# Reviewing a minibinder against an SRPBCC domain-containing protein

The starting design is a 75-residue helical minibinder that lies across a β-sheet of its target, an SRPBCC domain-containing protein from Caulobacteraceae. Every structure and binding outcome here is computed, and none is measured.

Target sequence: MAFRVEYRIGIKATSDAIWEVLSDLEFWGTWNPIHPKASGKIGIGQPLALRETIPGLPERDFNATVVEWVPRQQLIWAEKRGFMSRSVRYFEIEELDPGSCIFAIGEIFEGALGEVEGKRTKRVRKAAFEQLAEALRAKVEA

Starting binder: DSAVRRFFRRRRRRRRRHRRKVRRILRRLRKRGASPAAIDAVIDVIFEYLYNASDDDDDDFDEYLDELEDEVENQ

Helix 1 makes most of the contacts. Binder V4, F7 and F8 cover a hydrophobic patch formed by target I76, V88, Y90 and I108, while binder R11 and R15 form salt bridges with target E92. Farther along, binder V22, L26 and R30 meet target L96 and D97. On helix 2, binder I43, F47 and L50 rest against the target's S100 to I102 stretch, and binder D40 and D44 pair with target K12.

Each mutant is built on, and compared with, the best design so far, called the incumbent. All mutations are in the binder.

## 1. R19->K

R19->K leaves computed binding about level. The helix 1 arginine rests against target E95, and lysine only grazes it. Both side chains are long and positive, which may be why the exchange matters little beside this acidic strand. The starting design remains the incumbent.

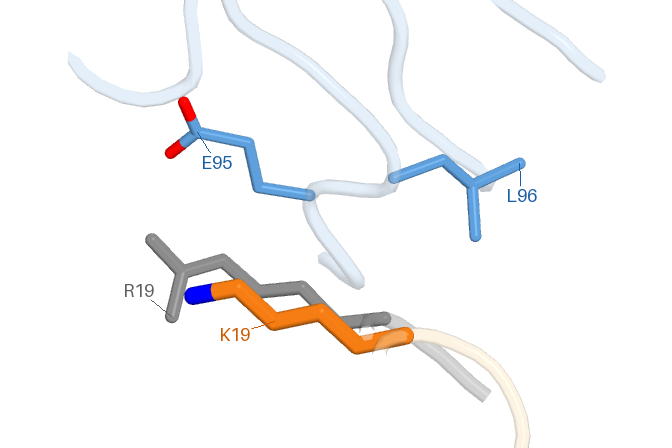
R19->K beside target E95 and L96, with the old side chain gray, the new one orange and the target's residues blue. Only one of the repeated predictions is pictured each time, with dashes for its possible hydrogen bonds; only those that persist from model to model count as bonds in the text.

## 2. F8->E + S54->E + D59->Q

This mutant is a poorer predicted binder and is dropped. In helix 1, F8 covers target I76, V88, Y90 and I108. Glutamate keeps I76 and hydrogen-bonds to target Q74, but leaves the rest of the patch. Positions 54 and 59 have no stable target contact before or after. Replacing an aromatic ring with a charge on a hydrophobic surface is the likeliest cause, though it is not tested alone.

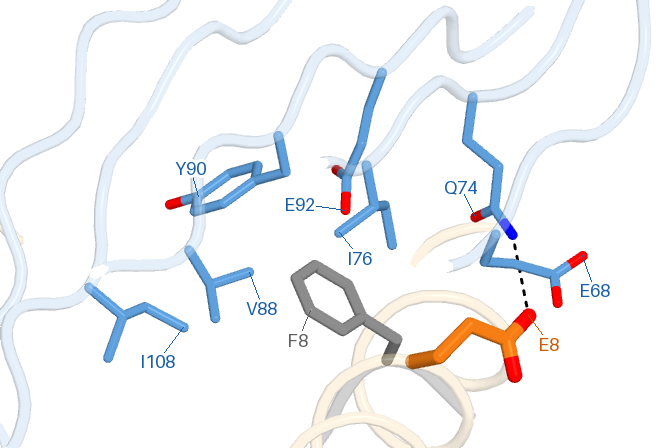
F8->E with target Q74, I76, V88, Y90 and I108.

## 3. R11->Y + I43->F + I46->T

Computed binding goes down sharply, and the mutant has no reliable placement on the target. Tyrosine cannot reproduce the salt bridges from binder R11 to target E6 and E92. On helix 2, phenylalanine adds bulk where I43 meets target S100, and threonine makes position 46, which brushes target L96, more polar. Any of these could contribute, and none is kept.

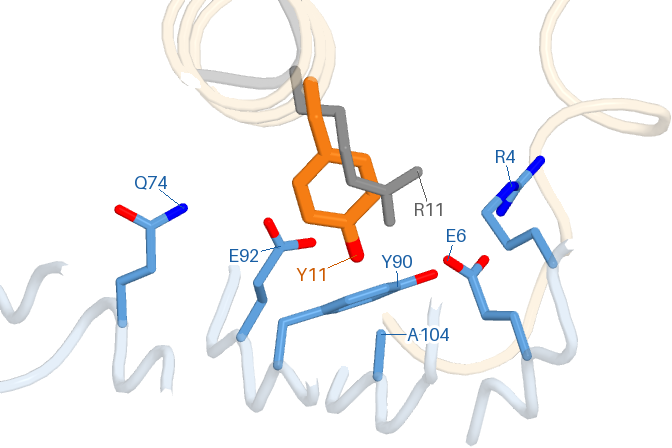
R11->Y laid onto the earlier design's pose, near target R4, E6, Y90 and E92.

## 4. D56->E

Computed binding is essentially unchanged by D56->E. The loop aspartate only skims target R4, and the longer glutamate finds no lasting partner, while binder D58 comes near the like-charged target E6. This position seems too peripheral for a conservative change to register. The incumbent stays.

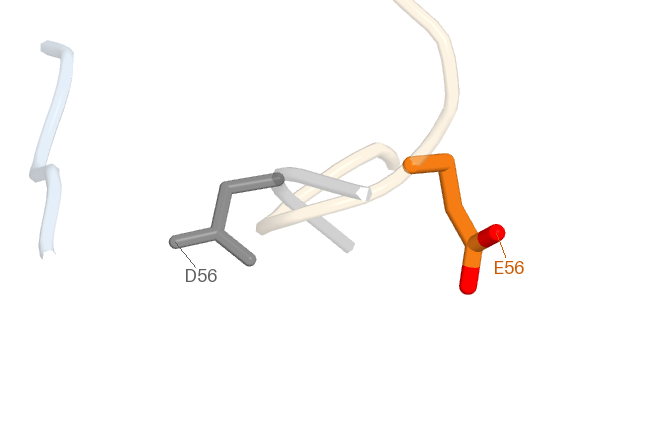
D56->E with the old binder laid onto the new pose, where no target residue is close enough to be drawn.

## 5. R11->K + R12->G + R30->A

Together these mutations are computed to be strongly unfavorable, and they are discarded. No dependable pose emerges, so only the old contacts offer clues. Lysine keeps the charge that binder R11 presents to target E6 and E92, but with less reach. Alanine removes the salt bridge from binder R30 to target D97. Binder R12 hardly touches target Q74, yet glycine there could destabilize helix 1.

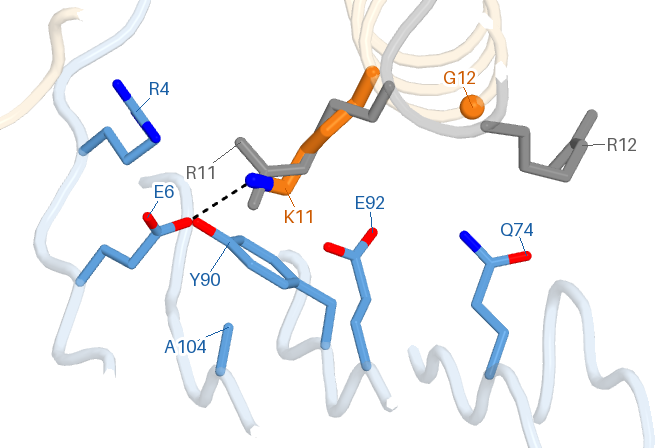
R11->K + R12->G near target E6, Q74, Y90 and E92.

## 6. L50->I

L50->I gives a better predicted binder, which becomes the incumbent. Leucine on helix 2 contacts target I102, and isoleucine keeps that contact while adding target R8. The two side chains are the same size, so the gain probably comes from shape, with the differently branched group fitting across both strands.

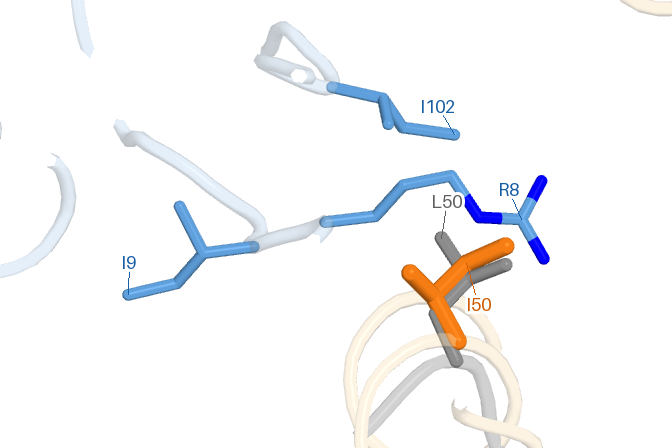
L50->I with target R8, I9 and I102.

## 7. A3->P + Y51->R + D55->A

Computed binding goes up, and all three mutations are carried forward. Binder position 3 stays clear of the target, and position 51 loses a faint contact with target Y7. In the loop, D55 barely reaches target E6, whereas alanine settles against it. Binder I50 also picks up target I9. Removing a negative charge beside a glutamate is a plausible explanation, but the credit belongs to the set.

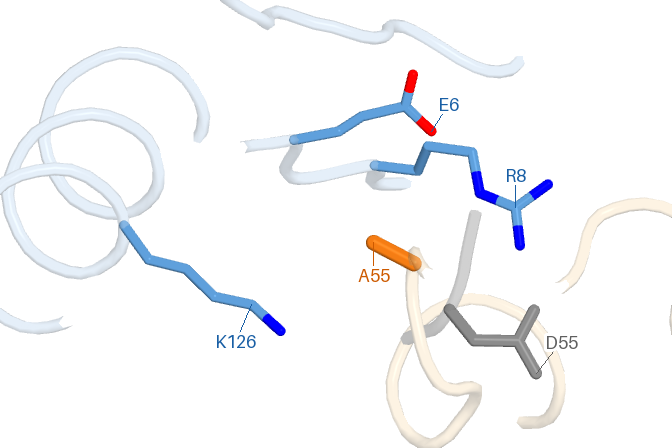
D55->A with target E6, R8 and K126.

## 8. F8->W

F8->W is computed to be unfavorable, so phenylalanine stays. Tryptophan retains target I76, Y90 and I108 and spreads to E68, Q74 and E92, but loses V88. Binder R12 gains a salt bridge to target E68, while binder F7 loses target R4 and Y90, and binder I50 loses target I9. The larger ring may be shifting the binder out of its best fit, at a cost the new contacts do not repay.

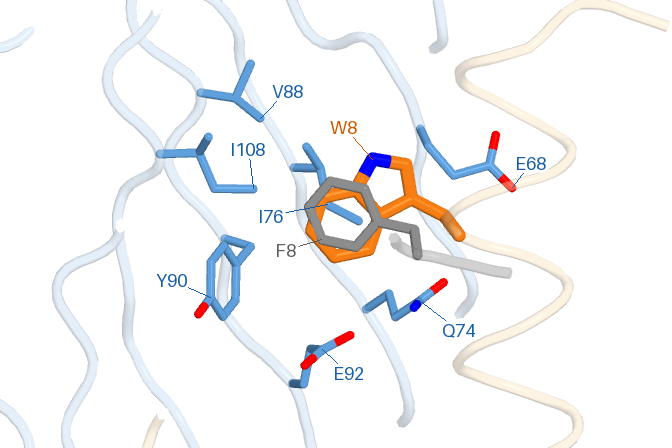
F8->W with target E68, Q74, I76, V88, Y90, E92 and I108.

## 9. F47->K

With F47->K, the design is a much poorer predicted binder and is set aside. The helix 2 phenylalanine spans target G10, I11, K12, S100 and C101. Lysine keeps only the G10 packing and a hydrogen bond to S100. The salt bridge from binder D44 to target K12 also disappears, although binder R51 gains one to target E134. This site appears to need a broad nonpolar face, and a positive charge near target K12 may add to the damage.

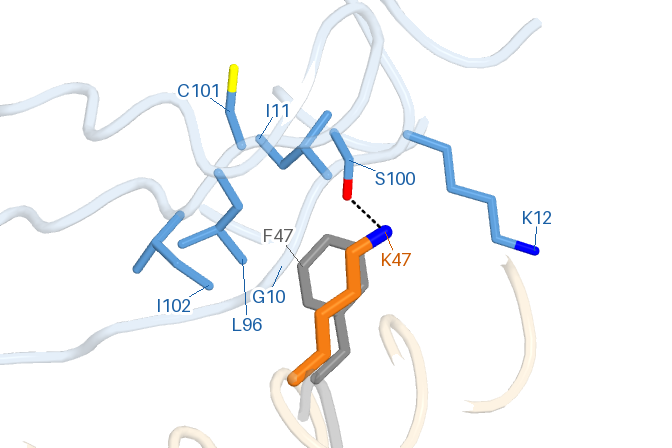
F47->K with target G10, I11, K12, S100, C101 and I102.

## 10. R11->H + D44->E + I50->W

This combination is computed to be favorable and takes over as the incumbent. Tryptophan keeps the contacts of I50 with target R8, I9 and I102, adds F103, and hydrogen-bonds to the backbone of I9 and F103. Histidine trades the salt bridges of binder R11 for a hydrogen bond to target E92, and removes a positive charge near target R4. Binder E44 preserves the salt bridge to target K12.

Elsewhere, binder R5 gains a salt bridge to target E68, and binder H18 loses target E94. The tryptophan's mix of packing and polar contact is an attractive explanation, but this mutant cannot separate the three contributions.

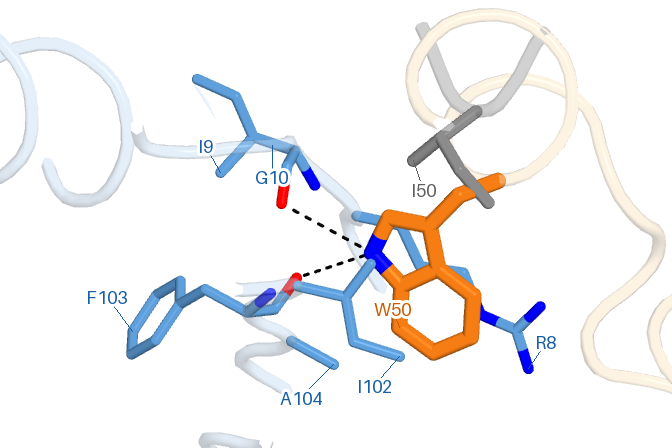
I50->W with target R8, I9, I102 and F103.

## 11. I43->A

I43->A sends computed binding steeply down, leaving no trustworthy pose, and isoleucine is retained. Its only clear target contact is S100, which seems too little to explain so large a loss. It may also brace the binder's helices or support the neighboring binder F47, roles that a methyl group would fill poorly.

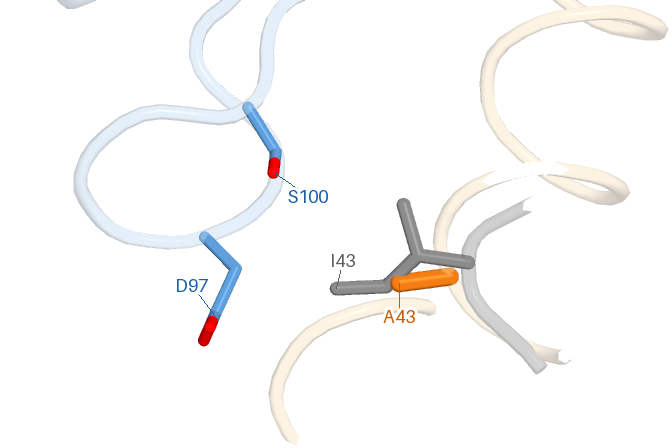
I43->A laid onto the earlier design's pose, with target D97 and S100.

## 12. R16->F + R51->L + A55->E

The result is a far poorer predicted binder with no settled pose, and the incumbent stands. Binder R16 lightly touches target Q73 and E94, and binder R51 skirts target Y7, R8 and I9, so both mutations put hydrophobic groups at the margins of the interface. Glutamate at 55 returns a negative charge to a spot against target E6. Repulsion there is plausible but is not isolated.

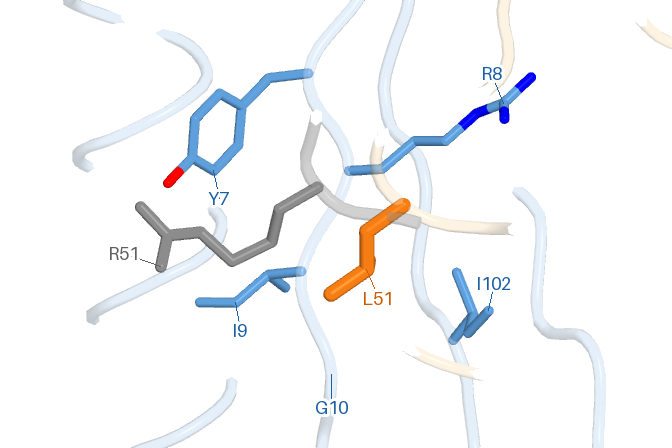
R51->L near target Y7, R8, I9 and I102.

## 13. R12->W + I43->L + E44->D

Computed binding falls a long way, and this mutant is not kept. Binder R12 lies on target V70 and hydrogen-bonds to Q74. Tryptophan rests on Q74 and I76 without that bond, and the salt bridge from binder R5 to target E68 is lost. Leucine at 43 only grazes target D97 and S100. Aspartate at 44 still pairs with target K12, so suspicion falls mainly on the other two mutations.

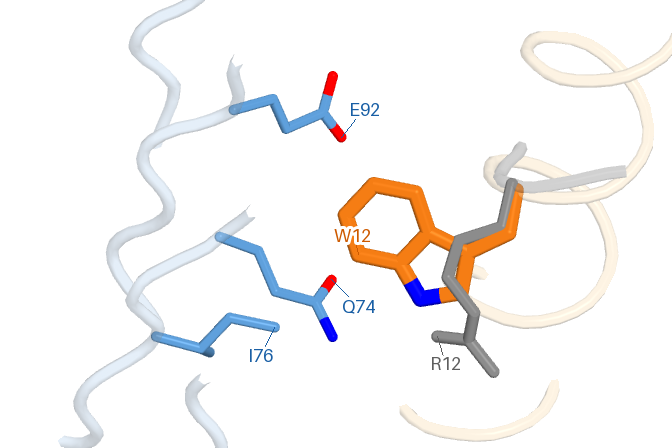
R12->W with the old binder laid onto the new pose, near target Q74, I76 and E92.

## 14. R16->W + E44->P + A55->Y

These mutations are computed to be highly unfavorable, with no convincing pose, and are rejected. Proline cannot make the salt bridge from binder E44 to target K12 and is likely to distort helix 2. Tyrosine may crowd the spot where binder A55 meets target E6 and hydrogen-bonds through its backbone to target R4. Tryptophan replaces the marginal contacts of binder R16. Their separate effects are unknown.

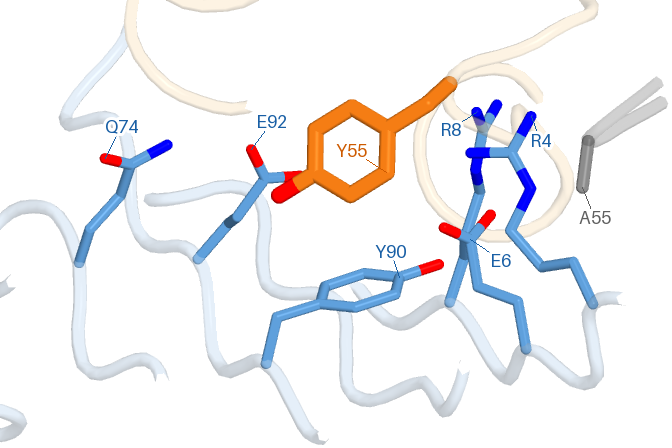
A55->Y laid onto the earlier design's pose, near target R4, E6 and R8.

## 15. R12->N + R51->Y + D58->N

Computed binding drops heavily and the pose is undetermined, so the incumbent holds. Asparagine is probably too short to reproduce the contacts of binder R12 with target V70 and Q74. Binder R51 and D58 only brush the target, near Y7 and R4 respectively, and earlier incumbents carried Y51. That makes position 12 a reasonable suspect, although glycine, tryptophan and asparagine there all come with other mutations.

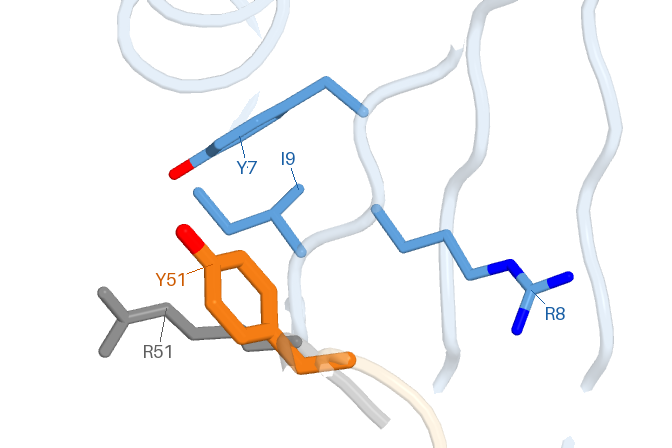
R51->Y beside target Y7, R8 and I9.

## 16. H11->R

Restoring arginine with H11->R makes little difference to computed binding. Histidine hydrogen-bonds to target E92, whereas arginine forms salt bridges with E6 and E92 but sits near the positive target R4 and R8. Attraction and repulsion may roughly cancel. The tie suggests that the gain in mutant 10 comes mainly from I50->W, D44->E or both. Histidine is kept.

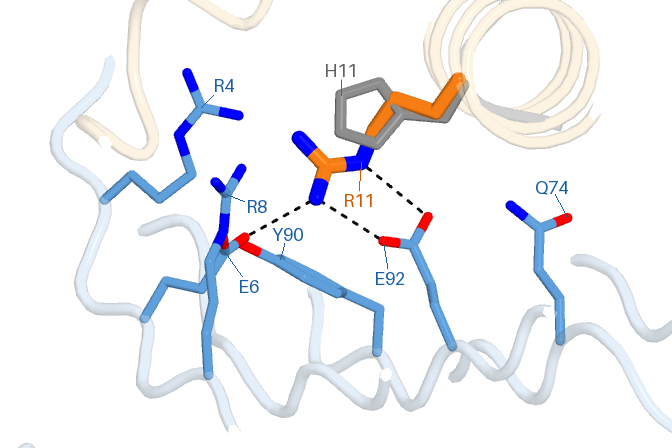
H11->R with target R4, E6, R8 and E92.

## The final design

The best design is mutant 10, a far better predicted binder than the start, with a confidently modelled interface. Relative to the start, it carries A3->P + R11->H + D44->E + L50->W + Y51->R + D55->A.

Final binder: DSPVRRFFRRHRRRRRRHRRKVRRILRRLRKRGASPAAIDAVIEVIFEYWRNASADDDDDFDEYLDELEDEVENQ

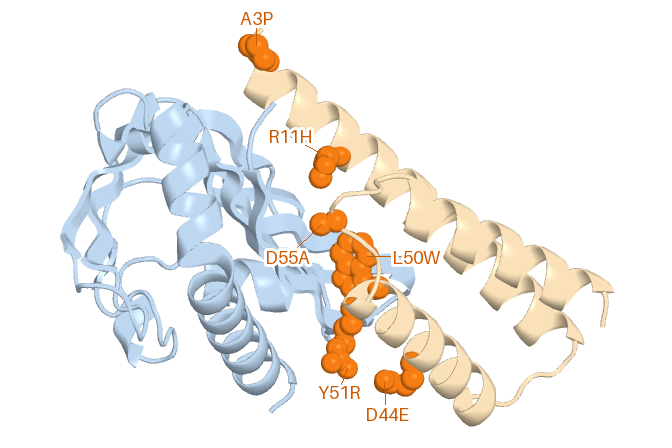
The whole final complex, with the target pale blue, the binder pale orange and the side chains that differ from the start as orange spheres.

## What this target wants from a binder

The predictions favor hydrophobic anchors on both helices. Binder position 8 prefers phenylalanine to tryptophan over target I76, V88, Y90 and I108. On helix 2, they favor F47 across target G10 to K12 and S100 to I102, with I43 beside it. At position 50, isoleucine improves on leucine, and the best design has tryptophan reaching the backbone of target I9 and F103.

Around these anchors, the favored design offers basic side chains to the target's acids: binder R5 to E68, R15 to E92, R19 to E94 and R30 to D97. Binder position 11 accepts histidine or arginine opposite target E92. With less direct evidence, the predictions also favor binder R12 against target Q74, an acid at 44 facing target K12, and a small neutral residue at 55 beside target E6.

The clearest changes to avoid are lysine at binder position 47, alanine at 43 and extra bulk at 8. Acids at 8 or 55, glycine or proline within the contacting helices, and aromatics at 16 also fare badly in the predictions, though only in combination with other mutations.